Biochemist: A tryptophan stands out on the largely helical patch where this nanobody is modelled. What are the two proteins?

Structural biologist: The target is a DinB family protein from Klebsiella, possibly a single domain of it. Both the structures and the effects of edits are computed, with nothing measured by experiment.

Biochemist: Then the target sequence is: MDKDTVVTLLKYKRWIDLATLQAIRAIDGTVYGEKRHLTIRLMNHIHVVDMIFRANLRGRPHGYTALNTPETPTVDELEKAMTACTDEYIQYVSAMTPADFHERIAFKFVDGVTAI

And the starting nanobody is: QVQLVQSGGGLVQAGGSLRLSCAASVRISRFIVMGWYRQAPGKQRELVADIFGGSNPDYADSGKGRFTISRDNAKNTVYLQMNRLKPEDTAVYYCHAISLGGGLTAAWGQGTQVTVSS

Co-folded model of the target and the binder:
């Protein structure tokens, strides 16, 4: 799988994350409060996994002790955080030479993106 | 295996227009994204435009405002309409698609030469 394909998949993930968060924002919390809360918790889990994988890919610490946080962010907070995380992924991969990409990325990152 | 067959390139004078076509061997509704790339001699391949979910286009700065990507599900084809062409647009153009069917699969078209004369 080439670098252009991986960057495209990251852009697709960004688009899906935004579309999903906007659908959650539209849920009437007075009627579907438990389901709305659960979907936010699931999106936050995805974000924490993205942050851990990004840190591991870059050889950097991440600070998480679990695959979710005790706190539940707002939809607006998740949108900003998830977008920023994915934009950093895109920048990181886009800056690679094809040689660096094949050496470092092809196995670890593609599996994470395709799971979403 | 998905096959992408390109057409519509050629020689055009600066200021002219071309429409590139990319026909797929499977229903394009199965693609999560389709796009166009180009590669000029001595340069790395670069994104021109892509479209997610059939209605969410994104354009590189080099063609923004001049190029339009579109899909026709009935004809199983993605298009790149290129207007106000410049000599700098001279390159081989490649169609690209990603499908989820039977696992994640990427495909590239064979390439179409576009030459813009001054």
């Amino acid at each position: 799988m080439d670098k252009d394909t991986v960057v495209t998949l990251l852009k697709y993930k960004r688009w899906i994350d935004l579309a999903t968060l906007q659908a959650i924002r539209a849920i009437d919390g007075t009627v579907y409060g438990e389901k709305r809360h659960l979907t936010i918790r699931l999106m936050n889990h995805i974000h924490v996994v993205d942050m851990i994988f990004r840190a591991n890919l870059r050889g950097r610490p991440h600070g998480y002790t679990a695959l979710n946080t005790p706190e539940t962010p707002t939809v607006d907070e998740l949108e900003k955080a998830m977008t920023a995380c994915t934009d950093e992924y895109i920048q990181y991969v886009s800056a690679m030479t094809p040689a660096d990409f094949h050496e470092r990325i092809a196995f670890k990152f593609v599996d994470g993106v395709t799971a979403i | 295996q998905v096959q992408l067959v390109q057409s519509g390139g050629g020689l055009v004078q600066a200021g002219g227009s071309l429409r590139l076509s990319c026909a797929a061997s499977v229903r394009i509704s199965r693609f999560i994204v389709m796009g166009w790339y180009r590669q000029a001699p001595g340069k790395q391949r670069e994104l021109v435009a892509d479209i997610f979910g059939g209605s969410n286009p994104d354009y590189a700065d080099s063609g923004k405002g001049r190029f339009t990507i579109s899909r026709d599900n009935a004809k199983n084809t993605v298009y790149l309409q290129m207007n106000r062409l410049k000599p700098e647009d001279t390159a081989v153009y490649y169609c690209h698609a990603i499908s989820l069917g039977g696992g994640l699969t990427a495909a590239w078209g064979q390439g179409t030469q576009v030459t813009v004369s001054s």

How do they meet?

Structural biologist: Numbering runs sequentially along each chain, without an antibody scheme. The target presents D2 in a loop, then D4, T5, T8, L9, K11, Y12 and that tryptophan, W15, along a helix. The nanobody meets them with all three CDRs and its framework residues Y37, R45 and W108. This design is our initial baseline.

Biochemist: Take G53H, in CDR2. The binder's glycine only grazes the target's W15. What does histidine do?

Structural biologist: The candidate ranks about level, so the baseline stays. H53 also just grazes W15, while the binder's F52 loses contact with it. The added ring seems to find nothing useful to grip.

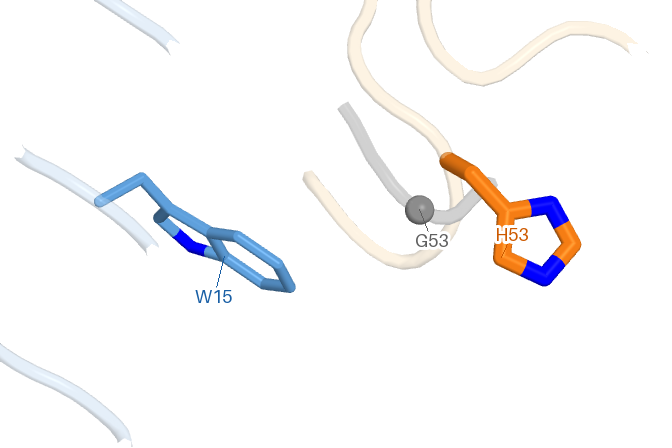
G53H beside the target's W15, with the old side chain gray, the new one orange and target residues blue. Here and below, any dashes link polar atoms that lie close in one sampled model; a bond that most other predictions lack is treated as absent in the text.

Biochemist: What about I32P in CDR1, where isoleucine rests against the target's Y12?

Structural biologist: Predicted affinity is essentially unchanged, and I32 stays. Proline also rests against Y12, and the binder's V33 gains contact with that ring. The position apparently accepts different shapes.

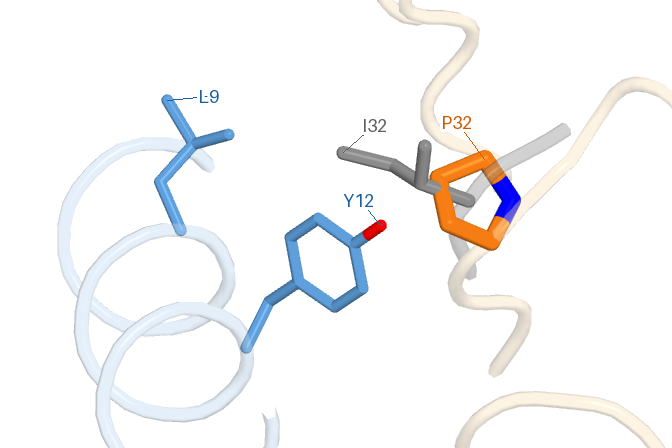
I32P with the target's L9 and Y12.

Biochemist: F52T comes paired with A106Q. In CDR2, F52 lies across the target's T8, K11, Y12 and W15, and in CDR3, A106 sits against T5.

Structural biologist: That candidate ranks lower and is dropped. It has no reliable placement on the target, so I cannot describe new contacts. Threonine may offer too little nonpolar surface, or glutamine may crowd T5, but the pair cannot be separated.

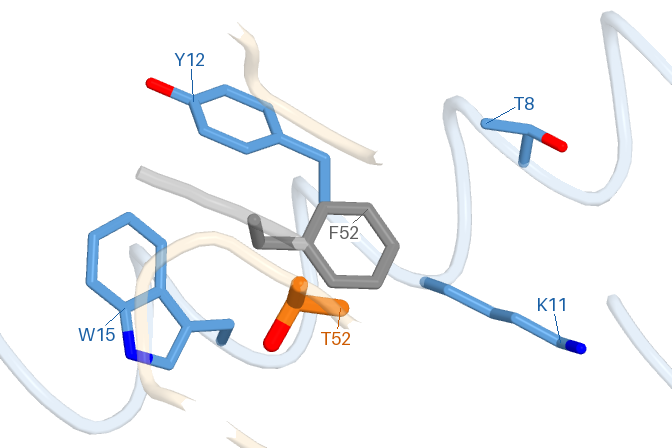
F52T with the target's T8, K11, Y12 and W15.

Biochemist: Suppose that same phenylalanine takes the edit F52I, along with G54R at a CDR2 glycine that has no steady target contact.

Structural biologist: Predicted affinity rises, and both edits enter the baseline. I52 keeps the target's K11, Y12 and W15 but gives up T8, which the binder's H96 picks up. R54 brushes W15, and the binder's S55 hydrogen-bonds to it. CDR2 may fit better around the tryptophan, though neither edit can take the credit alone.

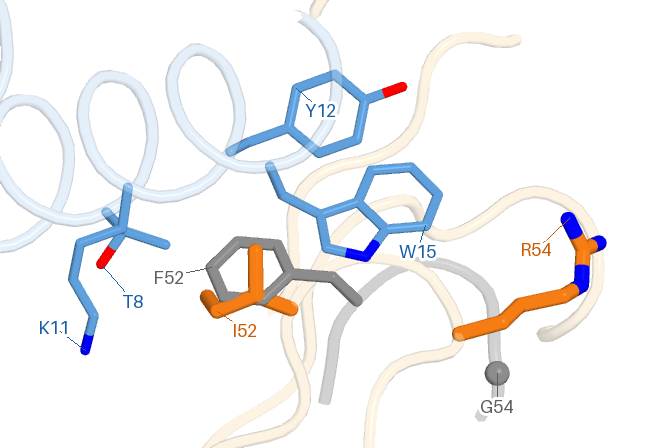
F52I and G54R with the target's T8, K11, Y12 and W15.

Biochemist: In CDR3, how do I98M and L100I fare together? I98 nestles against the target's T8 and L9, while L100 skims Y12.

Structural biologist: They rank far lower and are discarded. The complex is too uncertain to read contacts from. Both edits preserve hydrophobicity while moving or removing a branch, so shape probably matters at one or both positions.

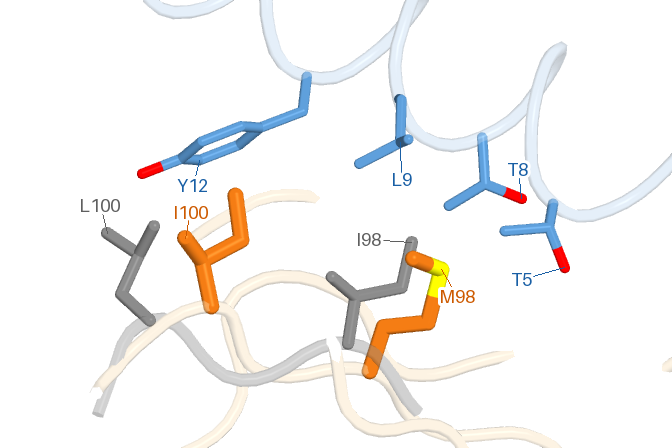
I98M and L100I with the target's T5, T8, L9 and Y12.

Biochemist: And V33R? That CDR1 valine currently contacts the target's T8 and Y12.

Structural biologist: Predicted affinity falls steeply, so valine stays. No dependable binding arrangement emerges. A long, charged side chain probably has neither room nor an acidic partner against this part of the helix.

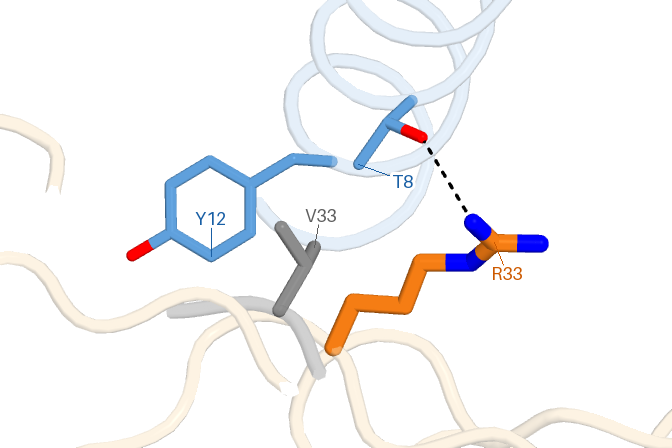
V33R with the target's T8 and Y12.

Biochemist: Back at position 32, isoleucine still leans on the target's Y12. What happens with I32H?

Structural biologist: This one ranks higher and becomes the baseline. H32 keeps the Y12 contact, the binder's L100 settles against Y12 too, and its D58 forms a salt bridge with the target's K11. Meanwhile I52 loses K11, and S55 loses its hydrogen bond to W15. Histidine can lie well against an aromatic ring, but the gain could equally come from the neighbors rearranging.

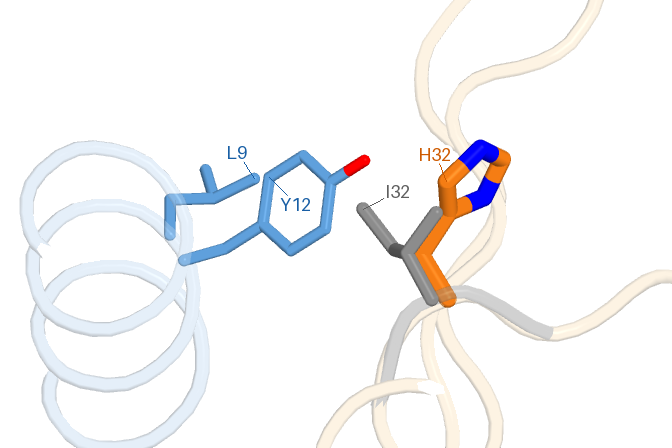
I32H with the target's L9 and Y12.

Biochemist: Next door is V33A, at the valine that touches the target's T8 and Y12.

Structural biologist: Predicted affinity rises, and alanine is carried forward. A33 makes only faint contact with T8. The binder's R54 now lies against W15, while I52 leaves W15 and regains K11, and the D58 salt bridge disappears. My inference is that a smaller side chain lets the surrounding residues seat better, which would also fit arginine's poor showing here.

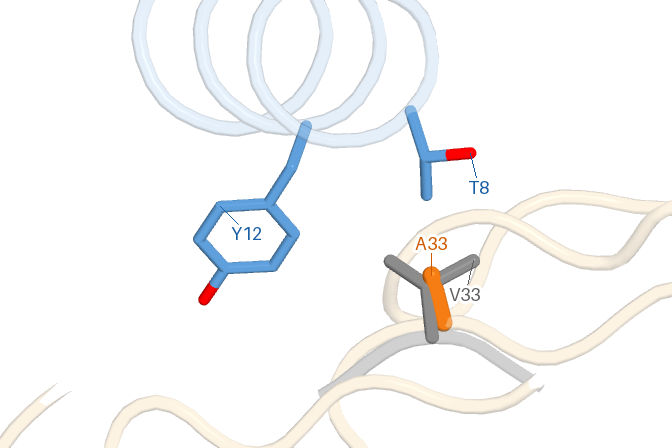
V33A with the target's T8 and Y12.

Biochemist: With the binder's R54 lying against the target's W15, what does R54S do?

Structural biologist: It ranks lower, and we keep arginine. Serine hardly reaches W15, although the binder's I52 regains contact there. A long, positive side chain can cover an indole ring and attract its electrons, and serine probably sacrifices that benefit.

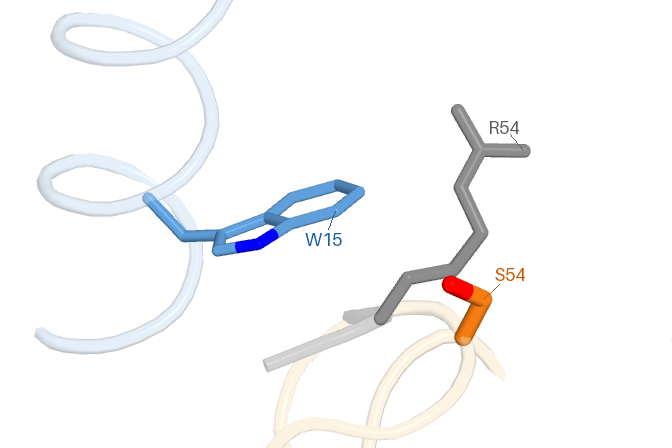
R54S with the target's W15.

Biochemist: On either side of that arginine come G53K and S55G. G53 lightly touches the target's Y12 and W15, and S55 brushes W15.

Structural biologist: The result is a large fall in predicted affinity, and neither edit is kept. The candidate has no trustworthy position on the target. Removing one glycine and introducing another could change how CDR2 bends, but I cannot say which edit is responsible.

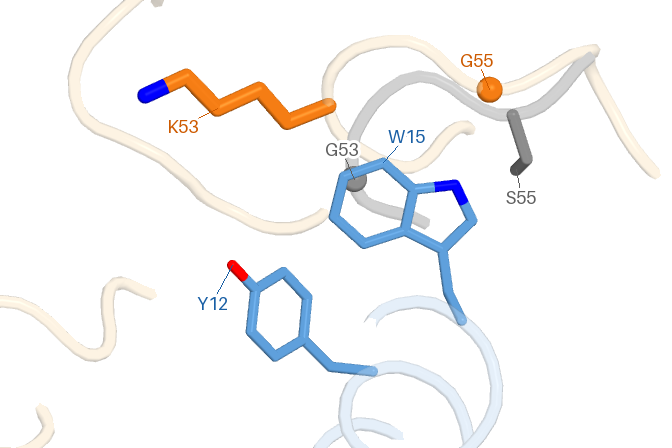
G53K and S55G, laid onto the baseline's pose, with the target's Y12 and W15.

Biochemist: Consider D50H with S55T, both in CDR2. D50 forms a salt bridge with the target's K11, and S55 has that light contact with W15.

Structural biologist: The pair ranks far lower, leaving the baseline as it is. The binder shifts on the target. H50 touches K11 and hydrogen-bonds to it, T55 has no consistent contact, and R54 comes off W15. A mostly neutral histidine is plausibly a poor substitute for a negative charge beside lysine, although threonine may share the blame.

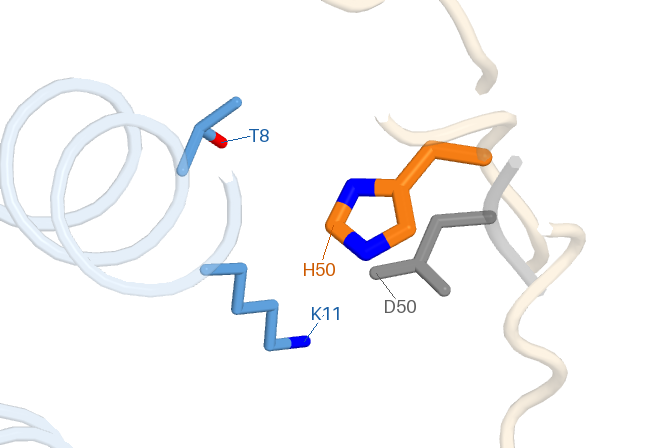
D50H with the target's T8 and K11.

Biochemist: How about A33H with L104W? A33 just reaches the target's T8, and L104, in CDR3, rests against M1 and L9.

Structural biologist: Predicted affinity falls sharply, so both are left behind. The modelling gives no convincing complex. Crowding at 33 would agree with the arginine and alanine results, but tryptophan could also be too large at 104.

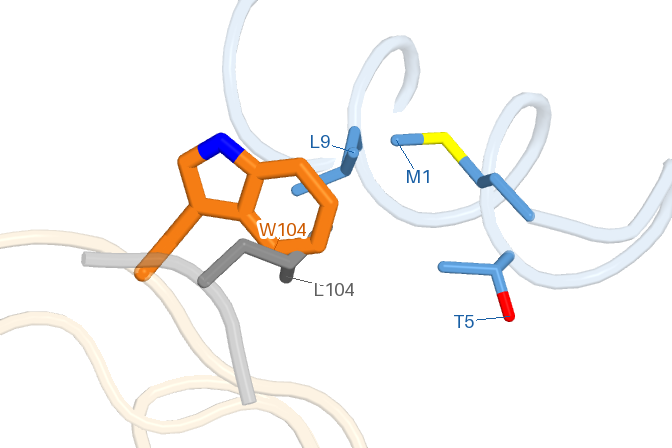
L104W with the target's M1, T5 and L9.

Biochemist: Within CDR3, L100R is combined with A106G. The leucine sits against the target's Y12, and the alanine skims T5.

Structural biologist: That combination ranks much lower and is set aside. Its docking is too uncertain to assign contacts. Arginine puts a charge where leucine offers a nonpolar surface, and glycine may loosen the loop. Either could be costly.

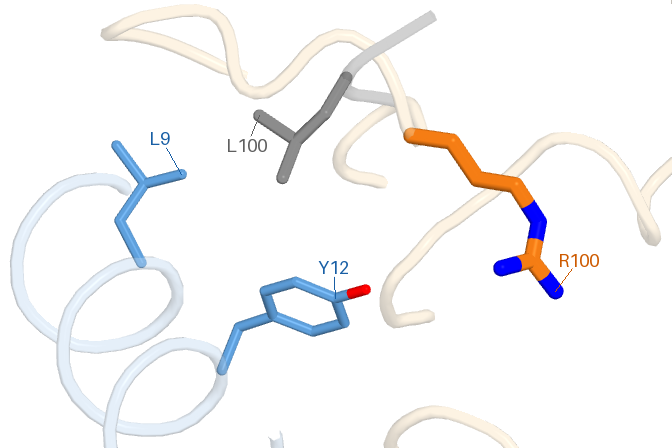
L100R, laid onto the baseline's pose, with the target's L9 and Y12.

Biochemist: What does R54K do, given the arginine's contact with the target's W15?

Structural biologist: Predicted affinity holds about steady, and R54 remains. Lysine lies against W15 as well. Taken with serine, this suggests that length, positive charge or both matter more than arginine's particular head group.

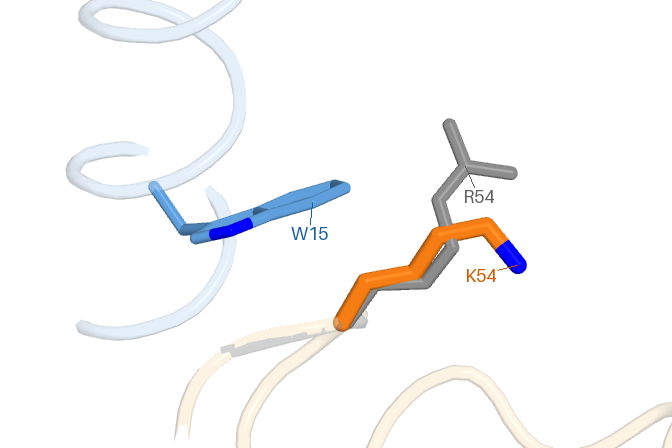
R54K with the target's W15.

Biochemist: Then I98R, at the CDR3 isoleucine against the target's T8 and L9?

Structural biologist: It ranks far below the baseline, which keeps isoleucine. No credible pose is predicted. A leucine and a threonine methyl group make a nonpolar seat, probably ill-suited to a long, charged residue. The earlier methionine pair is compatible with a need for compact shape too.

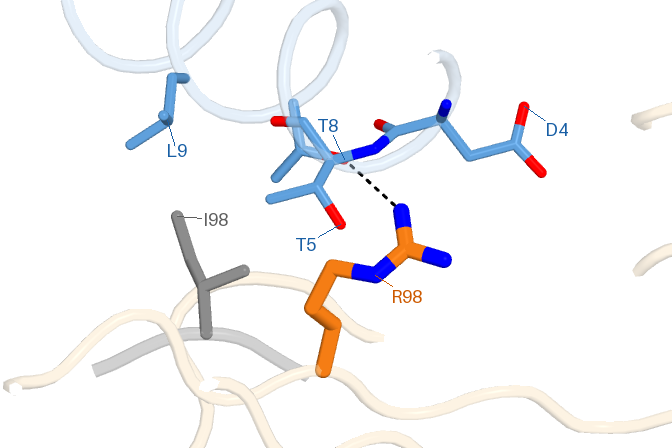
I98R with the target's D4, T5, T8 and L9.

Biochemist: I52L swaps one isomer for another in CDR2. The isoleucine now touches the target's K11 and Y12.

Structural biologist: Predicted affinity falls, so I52 stays. Leucine keeps K11 but trades Y12 for W15, and the binder's R54 loses W15. In CDR3, L100 gains the target's L9 and A106 gains T5, evidently without compensating. Moving the branch may disturb how CDR2 shares the two aromatic rings.

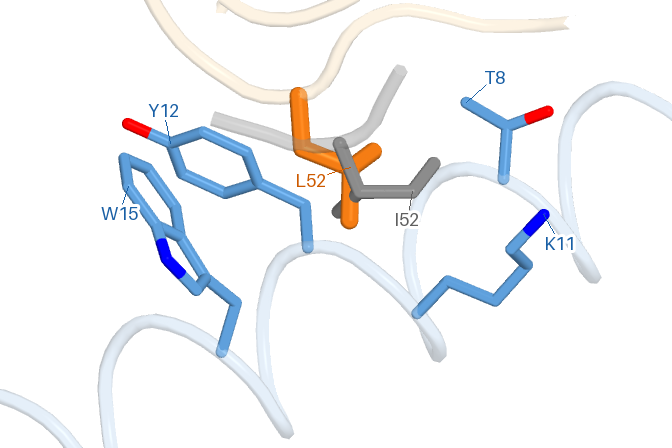
I52L with the target's T8, K11, Y12 and W15.

Biochemist: And G53L, at the glycine that grazes the target's Y12 and W15?

Structural biologist: The candidate ranks lower, and glycine is retained. L53 makes firm contact with both rings, yet the binder's R54 loses W15. The new contacts may displace a more useful one. Histidine was tolerated here before R54 was present, which fits that reading.

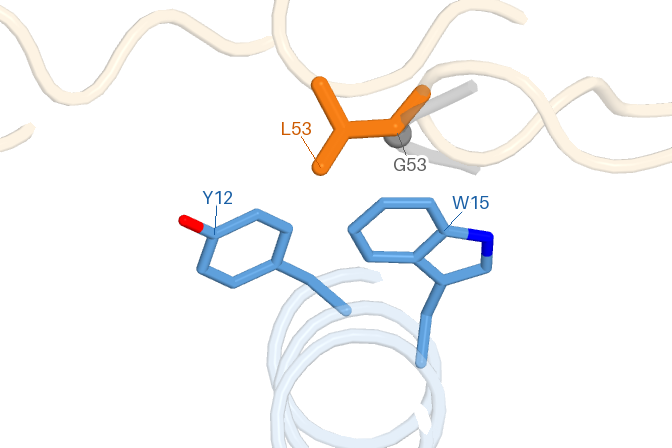
G53L with the target's Y12 and W15.

Biochemist: What about H32L, where the CDR1 histidine rests against the target's Y12?

Structural biologist: There is no clear change in rank, and H32 stays. Leucine also contacts Y12. The binder's A106 gains T5, while L100 loses Y12 and L104 loses M1. So histidine's ring seems dispensable, and the contacts do not fully explain its earlier advantage over isoleucine.

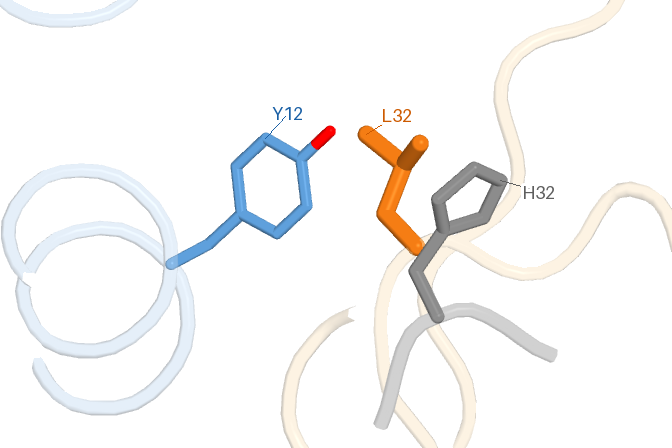
H32L with the target's Y12.

Biochemist: Which design comes out best overall?

Structural biologist: The baseline carrying I32H, V33A, F52I and G54R. It ranks far higher than the start, though its predicted interface is only moderately confident and real binding is unknown.

Its sequence is: QVQLVQSGGGLVQAGGSLRLSCAASVRISRFHAMGWYRQAPGKQRELVADIIGRSNPDYADSGKGRFTISRDNAKNTVYLQMNRLKPEDTAVYYCHAISLGGGLTAAWGQGTQVTVSS

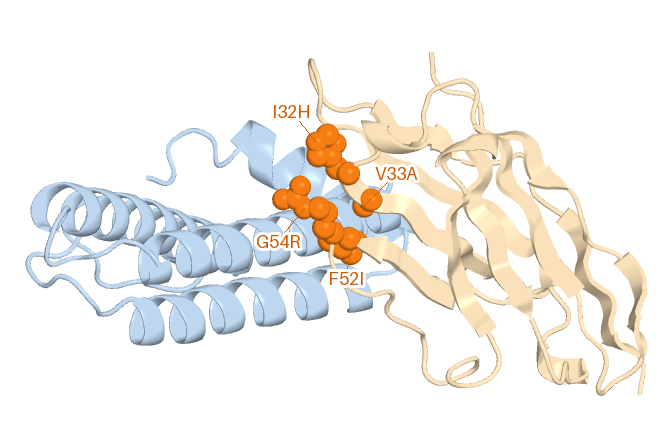
The whole final complex, with the target pale blue, the binder pale orange and side chains that differ from the start as orange spheres.

Biochemist: So what does this target want from a binder?

Structural biologist: The predictions favor charged and polar partners at the start of the helix. The binder's R45 forms salt bridges with the target's D2 and D4, W108 hydrogen-bonds to D2, Y37 to T8, and H96 to T5. None of those binder positions is edited here, so their importance is inferred from contacts alone.

Further along, they favor aliphatic side chains: the binder's I98 against T8 and L9, L104 against M1 and L9, L100 against Y12, and I52 against K11 and Y12. Histidine or leucine at 32 also covers Y12, and position 33 does best small. The target's K11 appears to want an acid at binder position 50, and W15 a long, positive residue at 54.

They argue against arginine at 33 or 98, serine at 54, and leucine at 52 or 53. Above all, they disfavor extra bulk that crowds the helix or gains contacts at the cost of the one between position 54 and the target's W15.